# Fitting a helical minibinder to an NAD(P)H-dependent oxidoreductase

A protein surface that mixes hydrocarbon with polar groups poses a double problem: a binder must cover the greasy parts without stranding the polar ones, which lose their hydrogen bonds to water when buried. The site on this NAD(P)H-dependent oxidoreductase, from an Alphaproteobacteria bacterium, was such a surface, with leucines, prolines and alanines lying among threonines, tyrosines, a histidine and charged residues.

Target sequence: MADPATLLMLVGAATPPGRLAAALGAAAEAVRGRHGDLTVDVLNMADTPVDICDGRPLDRYGQTTREAVARIARAGAVLIGAPVYRASFPGVLKNLLDITPVEALQNKPVGIVAMGGSPHHYLAVDTQLRHVLAWFGALMAPTAVYLTGSDFRDGQLASGTARTDLDALAATLIALMRRLDPKSLGPLPLAAKFT

Starting binder, 85 residues in three helices: GTYPEHLEELRQAYRAYQRAQREFLQAAADVQEAGEPDPELEQALEDAIANLLKQARRHLQAWLNTVEASETQEEVMEAHRAISN

Modelled complex:
Amino acid sequence: MADPATLLMLVGAATPPGRLAAALGAAAEAVRGRHGDLTVDVLNMADTPVDICDGRPLDRYGQTTREAVARIARAGAVLIGAPVYRASFPGVLKNLLDITPVEALQNKPVGIVAMGGSPHHYLAVDTQLRHVLAWFGALMAPTAVYLTGSDFRDGQLASGTARTDLDALAATLIALMRRLDPKSLGPLPLAAKFT
Amino acid sequence: GTYPEHLEELRQAYRAYQRAQREFLQAAADVQEAGEPDPELEQALEDAIANLLKQARRHLQAWLNTVEASETQEEVMEAHRAISN
């Protein structure tokens, strides 16, 4: 059952040390400082070795995998960070989603933070990940936040503009989470992201 | 502003963002198709990137403003449909 007081930050890459993990960590601290009533859960895939999906039912995977899925399911909203890997988002993130039941994300507010060296890269991550999440019926924030290496200094988020953008995306998810009950909504249209 | 005013801005921001995406893709294709470096095409690409980021930011803010002005689930879902269809 989704908890409207829990925001999950999902770091969708297993590569340490992570600029993306640092950016989402900073956003998590900002949310905690502004919203004392919220729990901000940070799931870093570098620390969470999920089993490879082989089509088994969820209860047949290891405890680490089942707990990762449970954290997604319990969250009232999810902010997913994904760097570019081979013109797309990372395979470890796709694998976690392959194991995750549709109902864990159906009608759930979800936002994307895409990181890459150029707009070709981070737009591709946004578009491809958004397509996968649309199949879950997730309630997608309309625009991802786009980060490049130039937003960082010494591994820390240094761009004030990038910081403002991350905070706005988190605020969007919190606003949706507080105003919607996913169980009371019907299936979202898979519509028309091409209109 | 009022919810209807925010929703109208959201529709406008959505169209501008979609336009910026198309213009970026075209500018990038133009640079790739050139046989050698072309400063005017590279400047057009840089301008398209800057505008894409500006319109993405405008679109996200317009969405947040609309959601915050919403008083019901139905208004939130109307806003979502406005940029999904």

All structures and outcomes described here were computed, and none was tested in the laboratory. Each design was made from, and compared with, the best one so far, called the working design.

## 1. Phe24Ile/Ile83Val

The double replacement Phe24Ile/Ile83Val ranked worse than the starting design and was dropped. On binder helix 1, Phe24 had rested against target Pro119, His120 and Leu123, while Ile83 on helix 3 had met target Pro142. Both new side chains were smaller and may have covered less surface, but the variant could not be placed reliably.

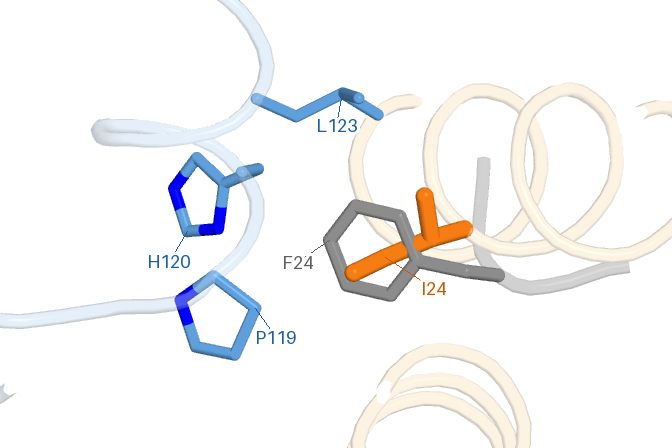
Phe24Ile, with the old side chain in gray, the new one in orange, and target Pro119, His120 and Leu123 in blue. Only one of the repeated predictions is pictured each time, with dashes for its possible hydrogen bonds; a bond that most other predictions lack is treated as absent in the text.

## 2. Phe24Arg/Arg57Met

Phe24Arg/Arg57Met was disfavored by the calculation. It put a charge where the binder's ring had met a largely nonpolar patch, and removed the charge with which Arg57, on helix 2, had formed a salt bridge to target Asp165. Either could have been costly, and no dependable complex emerged to distinguish them.

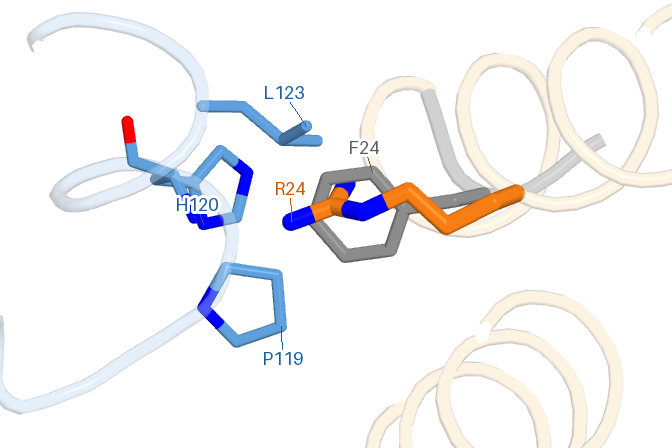
Phe24Arg, overlaid on the earlier design's pose, beside target Pro119, His120 and Leu123.

## 3. Ala56Gln/Gln73Tyr

Ala56Gln/Gln73Tyr underperformed in silico, so the starting design stayed. Binder Ala56, on helix 2, had only grazed target Thr143 and Tyr146. Gln73, on binder helix 3, had lain against target Leu180 and Leu185 while hydrogen bonding to Ser184 and the backbone of Asp181. Added bulk or lost hydrogen bonds were plausible causes, although the variant's placement was uncertain.

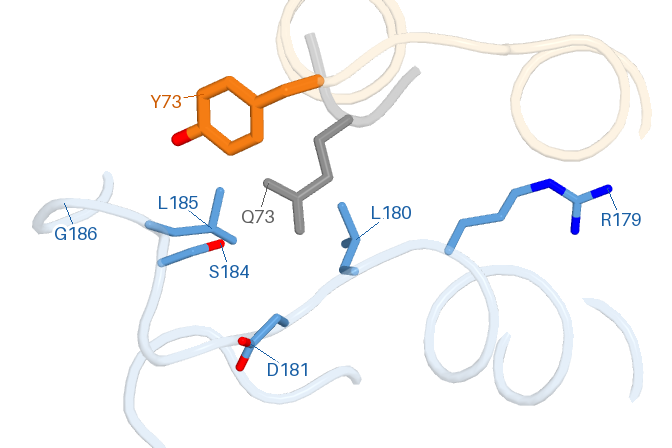
Gln73Tyr, superimposed on the earlier design's pose, near target Leu180, Asp181, Ser184 and Leu185.

## 4. Gln21Arg

Gln21Arg was predicted to bind better and became the working design. On binder helix 1, glutamine had brushed target Leu123, and arginine made similarly faint contact with Leu123 and Thr127.

Elsewhere, binder Leu45 gained contact with target His120, and binder Leu52 and Leu53 with target Tyr122. Losses included the hydrogen bond from binder Tyr17 to target Tyr146. The arginine's own contacts did not explain the gain, which may have reflected a resettling of the interface.

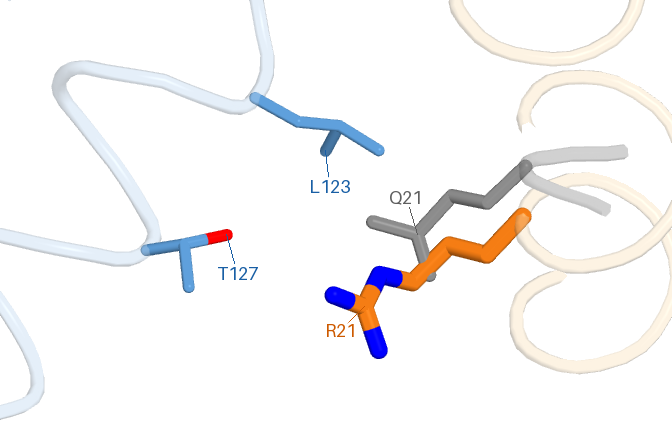
Gln21Arg beside target Leu123 and Thr127.

## 5. Gln73Ile

With Gln73Ile, predicted affinity was far lower, and the replacement was discarded. No trustworthy binding arrangement was found. Isoleucine could in principle suit target Leu180 and Leu185, but it lacked the amide that had presumably secured the hydrogen bonds to target Asp181 and Ser184.

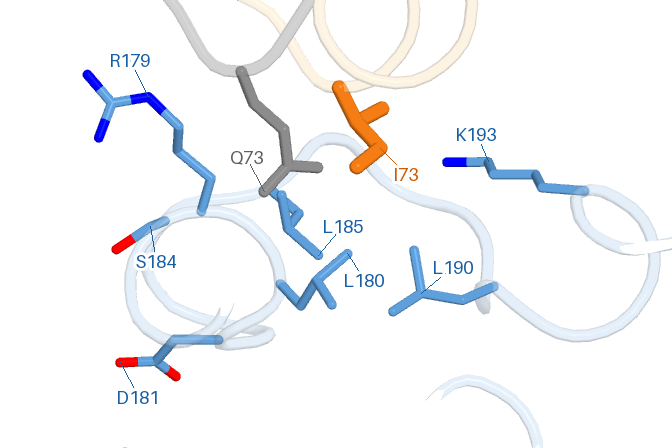
Gln73Ile among target residues including Leu180, Asp181, Ser184 and Leu185.

## 6. Leu60Lys

Leu60Lys ranked far worse than the working design. In the middle of binder helix 2, leucine had nestled against target Ala168 and Leu169. Burying a positive charge beside those nonpolar residues was probably expensive, though the lysine's contacts could not be established.

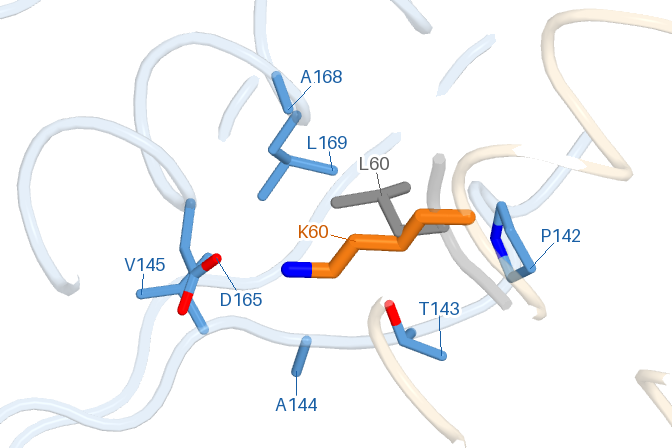
Leu60Lys with nearby target residues, including Thr143, Asp165, Ala168 and Leu169.

## 7. Arg57His

The calculation strongly disfavored Arg57His, and it was not kept. Binder Arg57 had both leaned on target Asp165 and paired with its charge. Histidine, shorter and mostly uncharged at neutral pH, was unlikely to preserve that salt bridge, but the modelled complex was too uncertain to confirm this.

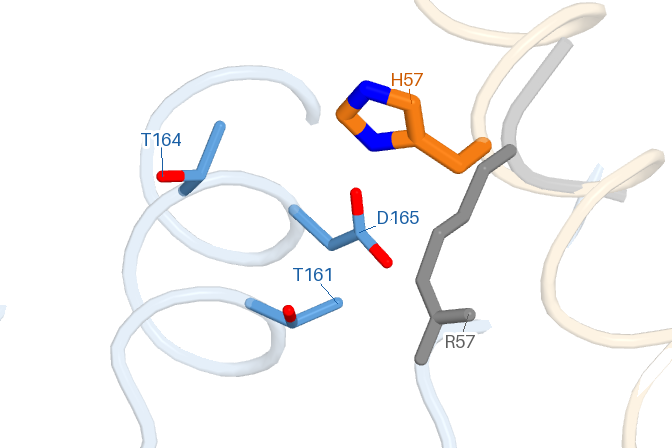
Arg57His near target Thr161, Thr164 and Asp165.

## 8. Leu60Tyr

Leu60Tyr was predicted to bind far worse and was set aside. It yielded no reliable pose. The space beside target Ala168 and Leu169 had accommodated the binder's leucine, but may have been too tight for a long, rigid aromatic side chain.

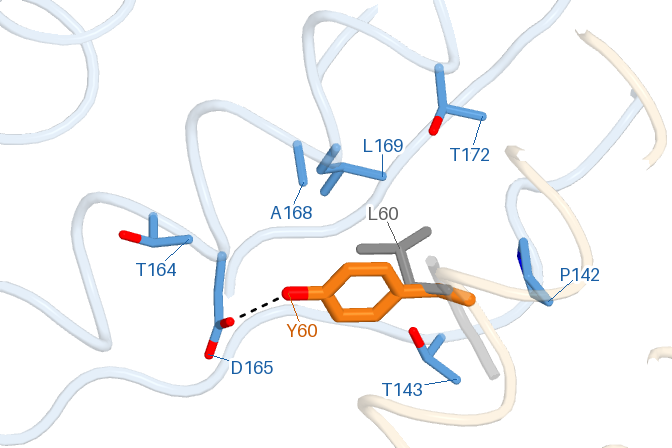
Leu60Tyr amid target residues including Pro142, Ala168, Leu169 and Thr172.

## 9. Gln73Leu

Gln73Leu underperformed by a wide margin in silico, again without a well-defined complex. Leucine is close to glutamine in size and lacks isoleucine's branch near the backbone. The similar fate of both hydrocarbons suggested that binder position 73 needed its polar links to target Asp181 and Ser184.

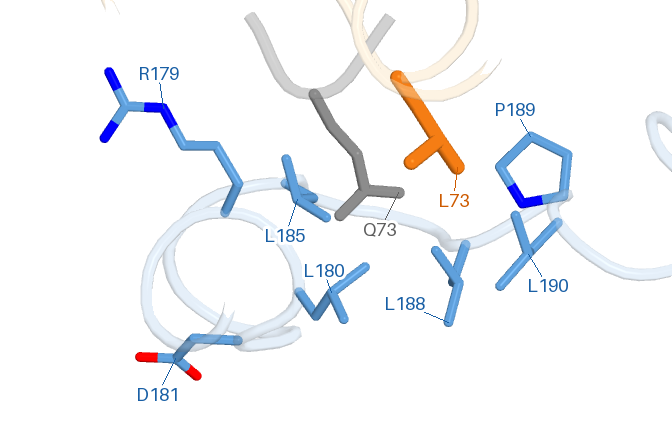
Gln73Leu near target residues including Arg179, Leu180, Asp181 and Leu185.

## 10. Leu45Phe/Ser70Asp

Predicted affinity was much lower for Leu45Phe/Ser70Asp, leaving Gln21Arg as the only replacement retained so far. Leu45, on binder helix 2, had touched target His120, and Ser70, in a binder loop, had skimmed target Arg179. A ring beside histidine and an acid beside arginine both looked chemically reasonable. With no credible structure for the variant, the contacts left the result unexplained.

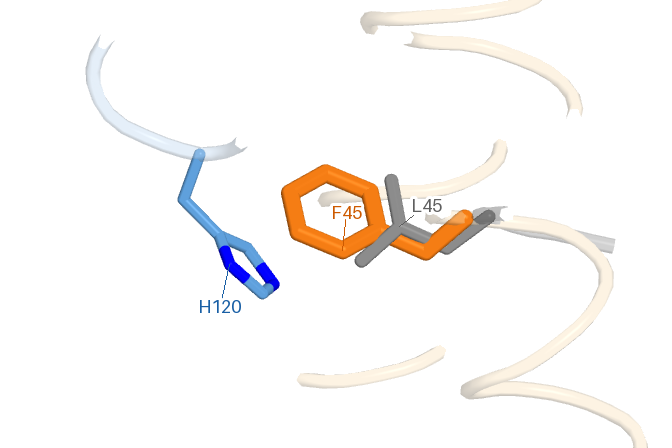
Leu45Phe, laid onto the earlier design's pose, beside target His120.

## 11. Leu60Glu

Leu60Glu ranked about the same as the working design, which kept its leucine. The glutamate traded nonpolar contact with target Ala168 and Leu169 for hydrogen bonds to target Thr143 and Thr172. Among other shifts, binder Arg21 gained a salt bridge to target Asp126, while binder Ala56 lost a backbone hydrogen bond to target Thr143.

Charge as such was therefore tolerated at binder position 60. The threonines may have repaid the cost of burying a carboxylate in a way that they could not for the longer lysine or bulkier tyrosine.

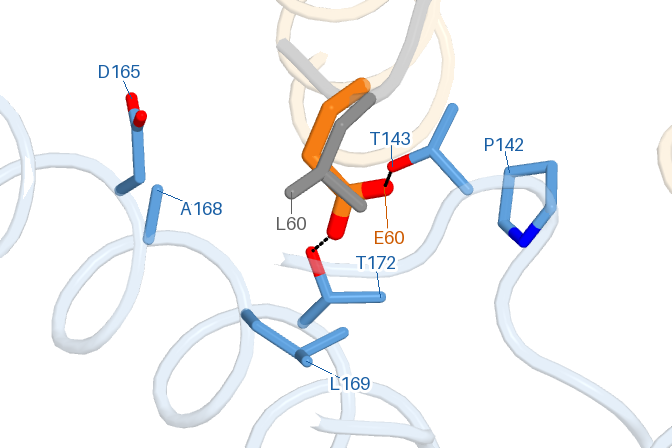
Leu60Glu with target residues including Thr143, Ala168, Leu169 and Thr172.

## 12. Phe24Tyr

Phe24Tyr was predicted to bind far better and joined Gln21Arg in the working design. Phenylalanine had contacted target His120 and Leu123. Tyrosine lay against target Tyr122 and Leu123 and added hydrogen bonds to the target backbone at Pro119, His120 and Tyr122. Binder Arg21 also gained a salt bridge to target Asp126 and a hydrogen bond to Thr127, while some contacts along binder helix 2 were lost.

The likely advantage was a hydroxyl that satisfied backbone groups while the ring still covered nonpolar surface. Isoleucine and arginine, each tried here alongside another replacement, had lacked that combination.

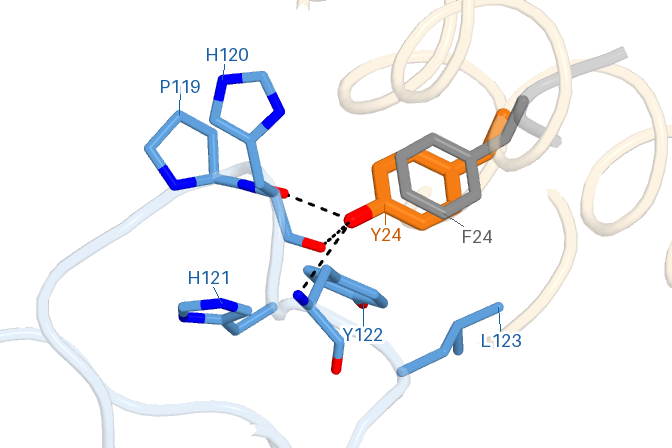
Phe24Tyr beside target Pro119, His120, His121, Tyr122 and Leu123.

## 13. Leu45Arg/Trp63Phe

Leu45Arg/Trp63Phe was favored by the calculation, and both helix 2 replacements were carried forward. Binder Leu45 had by now settled against target Pro119, whereas arginine lay against His120. Binder Phe63 met target Pro142, Thr172 and Leu176 just as tryptophan had, suggesting that the smaller ring sufficed.

New hydrogen bonds linked binder Tyr17 to target Tyr122, and binder Tyr24 and Glu46 to target His120. Binder Arg21 lost its polar contacts, and Tyr24 its bond to the target's Pro119 backbone. A better fit around target His120 may have helped, but neither replacement was tested alone.

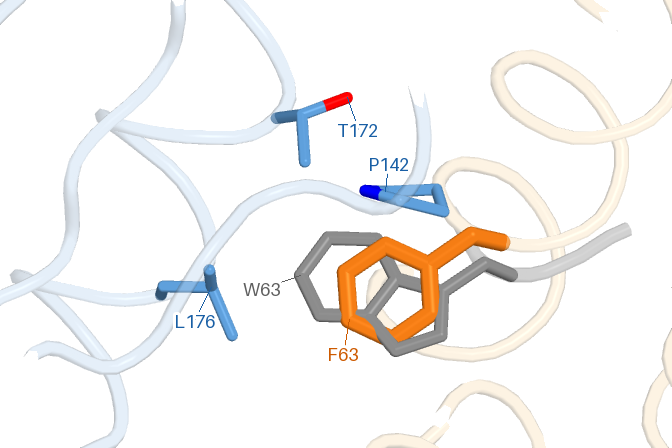
Trp63Phe beside target Pro142, Thr172 and Leu176.

## 14. Ala56Leu/Phe63Asn

Ala56Leu/Phe63Asn ranked far worse and was rejected. Binder Ala56 had sat against target Thr143 with a backbone hydrogen bond. Leucine kept the contact and reached target Tyr122, but lost that bond. Binder Asn63 retained target Pro142 while giving up Thr172 and Leu176, and binder Tyr17 lost its hold on target Tyr122 and Thr143. Crowding by the leucine, an uncovered hydrophobic patch, or both could have been responsible.

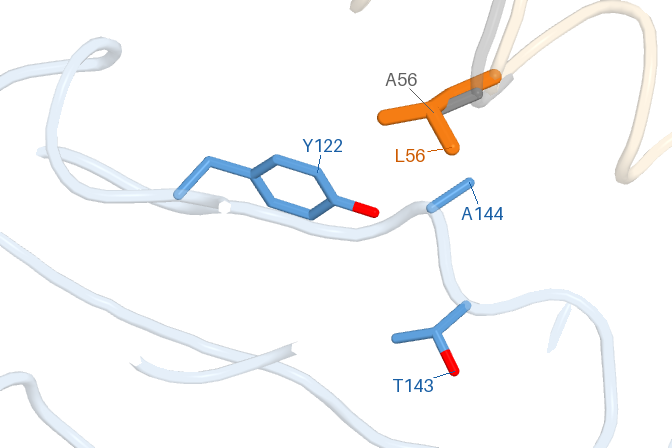
Ala56Leu near target Tyr122, Thr143 and Ala144.

## 15. Glu68His/Met77Gln

Glu68His/Met77Gln was heavily disfavored by the calculation. Glu68, late in binder helix 2, had formed a backbone hydrogen bond with target Arg179, whereas histidine made only glancing contact with Ala175 and Arg179. On binder helix 3, Met77 had reached target Leu139, Leu180 and Leu185, but glutamine found no consistent partner. Withdrawing hydrophobic cover from those leucines was a plausible cost, though inseparable from the other change.

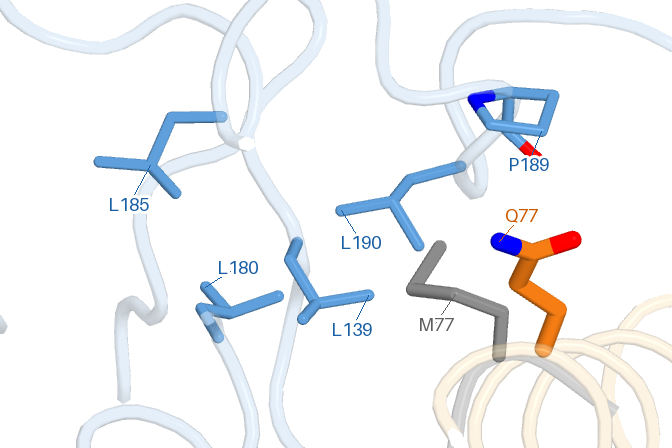
Met77Gln with target residues including Leu139, Leu180 and Leu185.

## What the predictions favored

The best design was design 13, which carried Gln21Arg/Phe24Tyr/Leu45Arg/Trp63Phe. It ranked far better than the start, and its interface was modelled with confidence.

Final sequence: GTYPEHLEELRQAYRAYQRARREYLQAAADVQEAGEPDPELEQAREDAIANLLKQARRHLQAFLNTVEASETQEEVMEAHRAISN

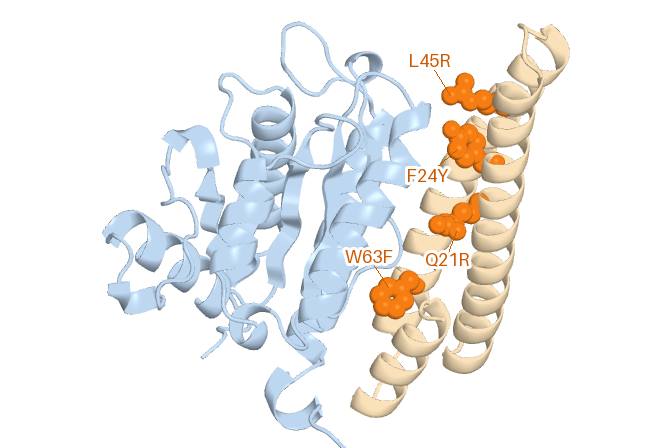
The final complex, with the target in pale blue, the binder in pale orange, and side chains that differ from the start as orange spheres.

The predictions favored a hydrophobic core with well-placed polar partners around it. In the core, binder Leu60, Phe63, Leu64 and Val67 followed the target helix from Ala168 to Leu176, and binder Met77 covered the neighboring leucines. Binder position 63 was served by an aromatic ring, and position 60 by leucine or, about equally, a hydrogen-bonded glutamate.

Around that core, the calculation preferred binder Tyr24 for its ring and hydroxyl near target His120 and Leu123, binder Arg57 opposite target Asp165, and binder Gln73 beside target Asp181 and Ser184. Arginine was also favored at binder position 21 and, together with Phe63, at position 45.

The clearest things to avoid in the binder, by these predictions, were hydrocarbon side chains at 73, histidine at 57, and lysine or tyrosine at 60. Paired replacements argued more tentatively against removing the ring at 24 or 63, enlarging Ala56, or making position 77 polar.